The starting design is an antibody Fv modelled against a Rrf2 family transcriptional regulator from Pseudomonadota. All structures and binding effects described here are computed predictions, not measurements.

Target: MRLTAHTDYALRILLHVAVDPERLVSIAQVADAHAISRNHAMKVVNLLGNAGFLETVRGRNGGFRLGRPADQITLGEVVRLTEPNITPADCGNCLLQAACGLSAILRQAMSAFLAELDAHTLADAAAGTRLPFLLGVPS

Starting design: VH: QVQLVQSGAEVKKPGASVKVSCKASGYTFTDHHMHWVRQAPGQGLEWMGYIFPKKGSTKYNEKFRGKATMTSDTSASTAYMELSSLRSDDTAVYYCARQNIFSEALDYWGQGTTVTVSS VL: DIVMTQSPSTLSASVGDRVTITCKASQDIKNRLAWYQQKPGKAPKLLISDATKLESGVPSRFSGSGSGTEFTLTISSLQPDDFATYFCQQYLKYPWTFGQGTKLEIK

Numbering runs sequentially along each chain and follows no antibody scheme. CDR-H3 sits at the centre of the site, with heavy-chain I101 and F102 against the target helix running from R107 to A119, and heavy-chain E104 paired with target R80. CDR-H1 and CDR-H2 cover the end of that helix, while CDR-L3 rests on target N50, A51 and R68. This design is the first lead.

## Heavy-chain F52->H and F102->D

Heavy-chain F52 lies against target D118 and A119, and F102 nestles among target T87, P88, R107, M110, S111 and L114. Against the current lead, F52->H with F102->D is predicted to leave a far poorer binder. No reliable pose emerges. Burying a carboxylate beside proline, methionine and leucine is probably costly, though the two substitutions cannot be separated.

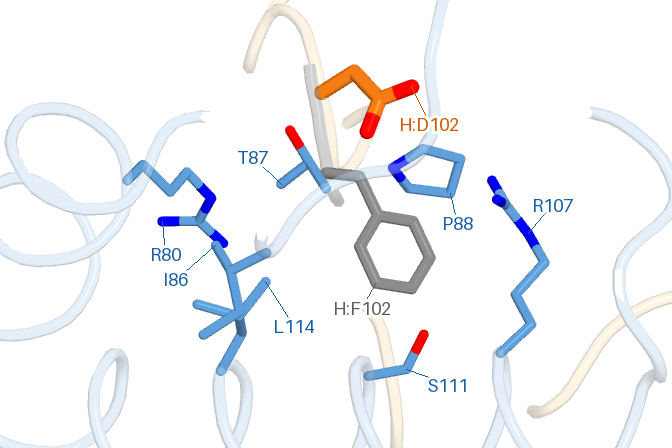
Heavy-chain F102->D, with the old side chain in gray, the new in orange, and target residues including P88, R107 and L114 in blue. Only one of the repeated predictions is pictured each time, with dashes for its possible hydrogen bonds; a bond that most other predictions lack is treated as absent in the text.

## Heavy-chain K55->S and F102->A, light-chain K30->Y

Besides trimming F102 in its pocket, this variant changes heavy-chain K55, which hydrogen-bonds to the target A119 backbone, and light-chain K30, which grazes target L47 and N50. It should bind far less tightly than the current lead. Its placement is again uncertain. Alanine would leave the pocket largely empty, a plausible but unisolated cause.

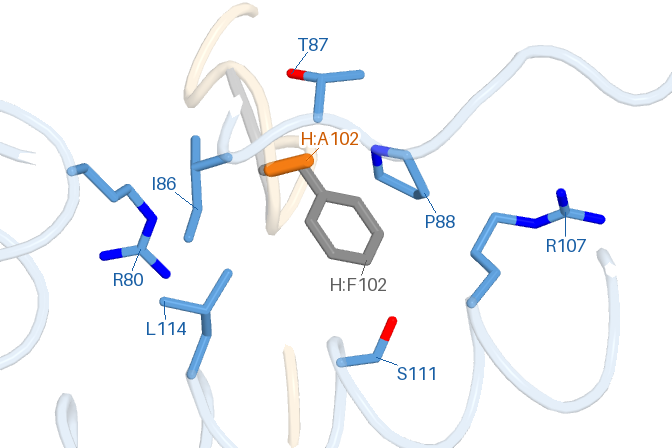
Heavy-chain F102->A, laid onto the earlier design's pose, near target T87, P88, R107 and L114.

## Heavy-chain K55->D, S103->K and E104->G

Heavy-chain K55 contacts target A119, S103 brushes target T87, and E104 makes the salt bridge to target R80. The prediction for replacing all three: a far worse binder. There is no dependable pose to inspect. Lost contacts, rearranged charges and a loop loosened by glycine could each contribute.

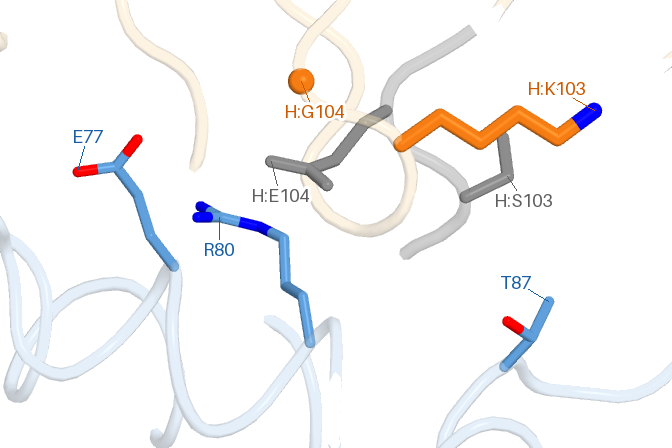
Heavy-chain E104->G and S103->K beside target E77, R80 and T87.

## Light-chain K30->Y and L92->F

Light-chain K30 only skims target L47 and N50, while L92 rests on target N50 and A51. The variant with both aromatic substitutions is predicted to be a stronger binder than the current lead, and takes its place.

Y30 now lies against target L47 and hydrogen-bonds to N50, and F92 adds target L81 to its contacts. The larger rings probably cover this partly nonpolar patch better, although neither can be credited alone. The heavy-chain E104 salt bridge is lost in this model.

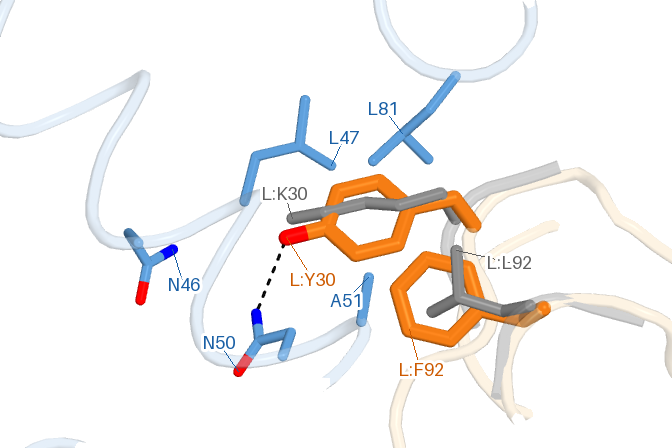
Light-chain L92->F and K30->Y with target L47, N50, A51 and L81.

## Heavy-chain S57->R

Heavy-chain S57, in CDR-H2, makes no consistent contact with the target. Against the current lead, S57->R is predicted to give a better binder, and it is carried forward.

The arginine hydrogen-bonds to the backbone of target D118, presumably spanning a gap that serine cannot. Elsewhere, the heavy-chain E104 salt bridge returns and light-chain Y94 settles against target R68, so some of the benefit may be indirect.

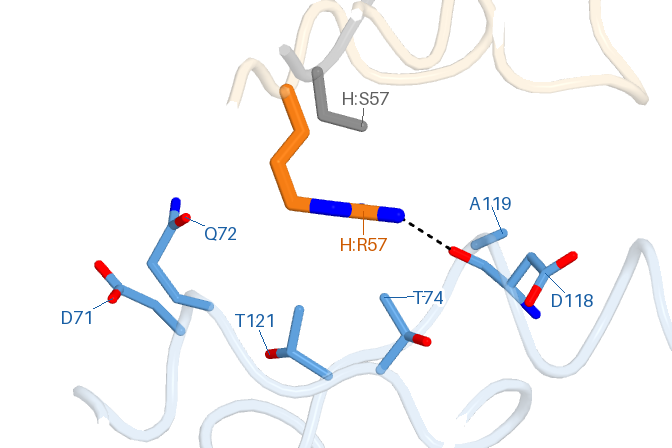
Heavy-chain S57->R near target Q72, T74, D118 and A119.

## Light-chain Q27->N

Light-chain Q27, in CDR-L1, hydrogen-bonds to the backbone of target N50. The Q27->N variant should bind about as well as the current lead, which stays. The shorter amide loses steady contact, suggesting that this bond contributes little.

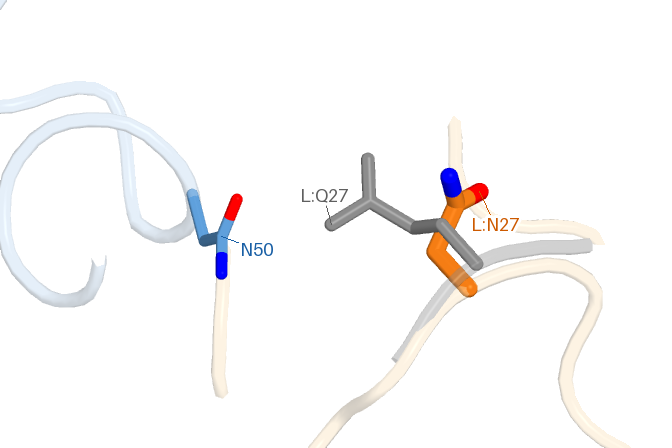
Light-chain Q27->N beside target N50.

## Heavy-chain F52->K

The ring of heavy-chain F52 covers target D118 and A119. The computed result for F52->K: a far worse binder. The lysine touches target T74 instead, and nearby heavy-chain K55 trades its packing against target A119 for a backbone hydrogen bond. Despite the acidic D118, this helix end seems to suit a flat ring better than a flexible cation.

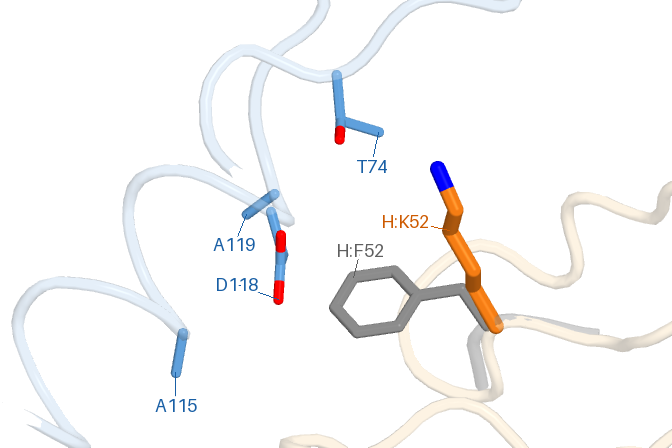
Heavy-chain F52->K with target T74, A115, D118 and A119.

## Heavy-chain T58->L and F102->Q, light-chain F92->Y

Heavy-chain T58 just reaches target Q72, heavy-chain F102 fills its pocket, and light-chain F92 meets target N50, A51 and L81. This variant is modelled as a much weaker binder than the current lead.

L58 and Y92 keep their predecessors' contacts. Q102 hydrogen-bonds to the target R107 backbone but no longer lies against T87 or S111. In the light chain, K53 gains a hydrogen bond to target T87 and Y30 loses its bond to target N50. A polar amide in a largely hydrophobic pocket is the likeliest problem, though it is not tested alone.

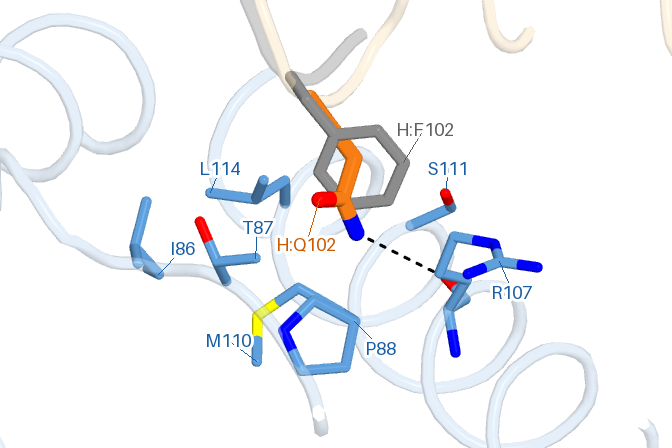
Heavy-chain F102->Q among target P88, R107, M110 and L114.

## Heavy-chain H33->N and I101->W, light-chain K93->H

Heavy-chain H33 touches target D118, and light-chain K93 touches target A51. Heavy-chain I101 lies along target S111, L114 and A115, its backbone bonded to target R80. Against the current lead, these substitutions are predicted to leave a far poorer binder.

N33 loses steady contact, W101 keeps only the backbone bond and target S111, and H93 adds target G52. The indole may be too bulky to sit along the helix, and the lost D118 contact may matter too.

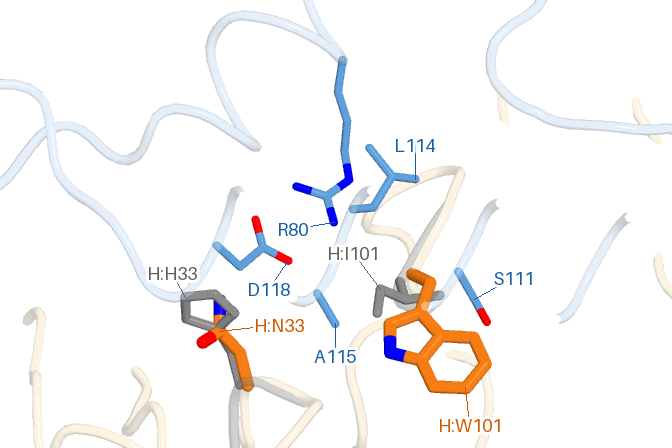
Heavy-chain I101->W and H33->N with target R80, S111, L114, A115 and D118.

## Heavy-chain E104->M, light-chain F92->I and K93->R

Heavy-chain E104 pairs with target R80, light-chain F92 spans target N50, A51 and L81, and light-chain K93 touches A51. The variant should bind about as tightly as the current lead, and is not kept.

M104 lies against target R80 without a salt bridge, and I92 lets go of target N50. R93 gains target G52 and a hydrogen bond to the G49 backbone, while light-chain Y30 and R32 add packing with target N50 and L81, respectively. Gains and losses may cancel, or each may be small.

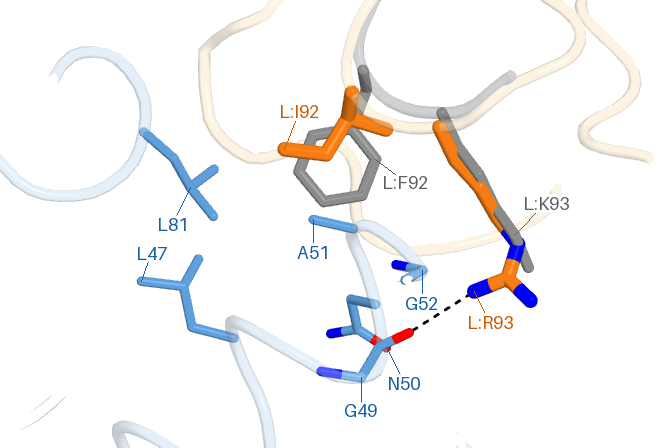
Light-chain F92->I and K93->R near target G49, N50, A51, G52 and L81.

## Heavy-chain I101->N and F102->I, light-chain F92->L

Heavy-chain I101 and F102 hold the target helix around S111 and L114, and light-chain F92 reaches target L81. The prediction for this combination: a better binder, which becomes the current lead.

N101 keeps the backbone bond to target R80 and exchanges contact with L114 and A115 for hydrogen bonds to both the side chain and backbone of target S111. I102 stays in the pocket, gaining target I86 and giving up S111. L92, the starting residue again, loses target L81. Pairing an amide with the serine while keeping the pocket hydrophobic may explain the gain.

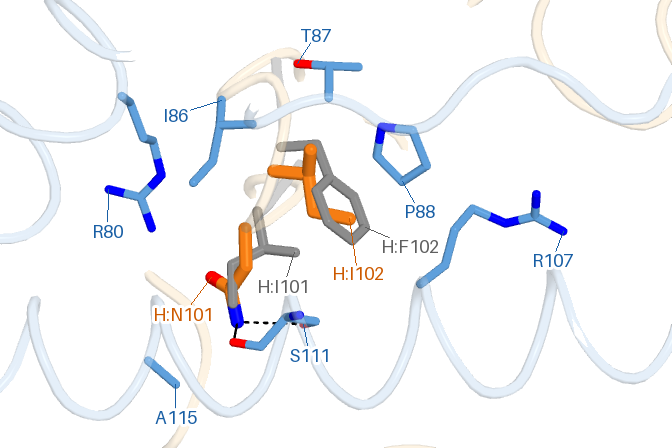
Heavy-chain F102->I and I101->N with target R80, I86, P88, R107 and S111.

## Light-chain D28->Q

Light-chain D28 makes only glancing contact with target N50. The D28->Q variant is predicted to be essentially no different from the current lead, which stays. The glutamine is just as peripheral, which probably explains the indifference, although light-chain Y30 adds packing against N50.

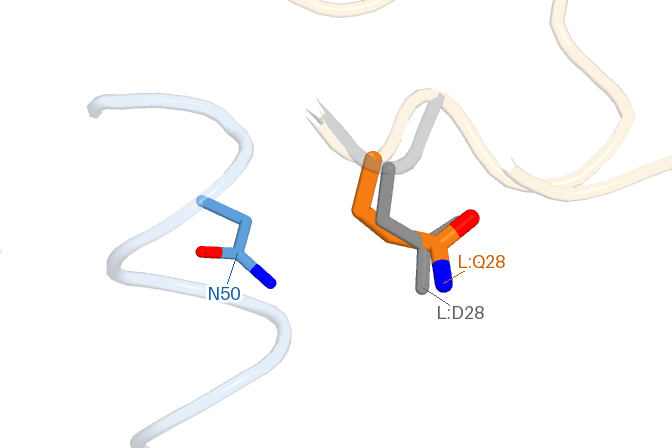
Light-chain D28->Q beside target N50.

## Light-chain D50->T

Light-chain D50, in CDR-L2, brushes target T87. Against the current lead, D50->T is predicted to leave binding about unchanged, and it is not kept. The threonine makes no steady contact, and the heavy-chain E104 salt bridge disappears, another hint that this ion pair is dispensable.

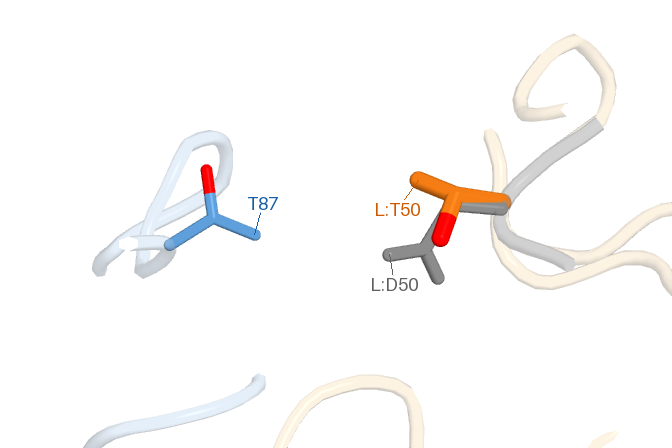
Light-chain D50->T beside target T87.

## Heavy-chain I102->F

Heavy-chain I102 contacts target I86, T87, P88, R107, M110 and L114. With phenylalanine restored, the variant should bind about as well as the current lead, so isoleucine stays. The ring exchanges target I86 for S111, and light-chain Y30 adds packing against target N50.

The pocket appears to accept either large hydrophobe. The earlier three-way gain therefore probably owes more to heavy-chain I101->N, light-chain F92->L, or both.

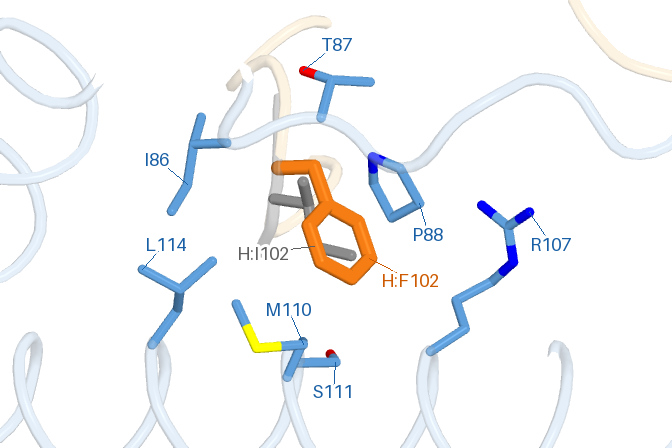
Heavy-chain I102->F among target I86, P88, M110, S111 and L114.

## The best design and what the target favors

The top-ranked design carries heavy-chain S57->R, I101->N and F102->I with light-chain K30->Y. It is predicted to bind far better than the start, and its interface is modelled with confidence.

Final design: VH: QVQLVQSGAEVKKPGASVKVSCKASGYTFTDHHMHWVRQAPGQGLEWMGYIFPKKGRTKYNEKFRGKATMTSDTSASTAYMELSSLRSDDTAVYYCARQNNISEALDYWGQGTTVTVSS VL: DIVMTQSPSTLSASVGDRVTITCKASQDIYNRLAWYQQKPGKAPKLLISDATKLESGVPSRFSGSGSGTEFTLTISSLQPDDFATYFCQQYLKYPWTFGQGTKLEIK

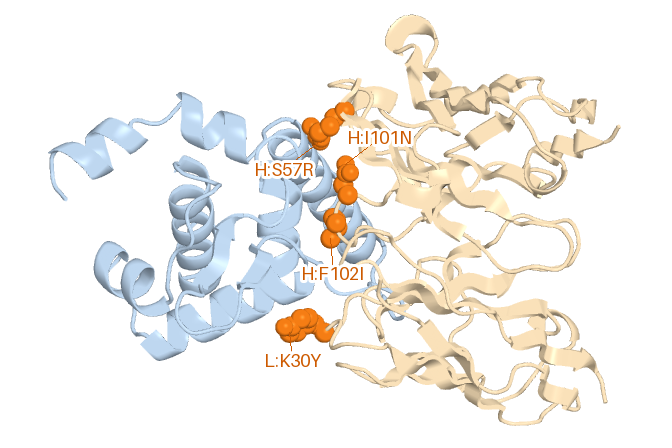
The whole final complex, with the target in pale blue, the binder in pale orange, and side chains that differ from the start as orange spheres.

The predictions favor two nonpolar anchors on the heavy chain: isoleucine or phenylalanine at 102, between target P88, M110 and L114, and phenylalanine at 52, over target D118 and A119. Around them, they favor side chains that can reach a hydrogen-bond partner. Heavy-chain R57, bonded to the target D118 backbone, is the clearest case. Heavy-chain N101 at target S111 and light-chain Y30 at target L47 and N50 are supported only in combination with other substitutions.

Light-chain 27, 28 and 50 tolerate the changes tried, and light-chain 92 seems to accept several hydrophobic residues. The predictions argue against lysine at heavy-chain 52. With less certainty, because these came in combinations, they also disfavor small, polar or charged residues at heavy-chain 102, tryptophan at heavy-chain 101, and changing the charges at heavy-chain 55, 103 and 104 together.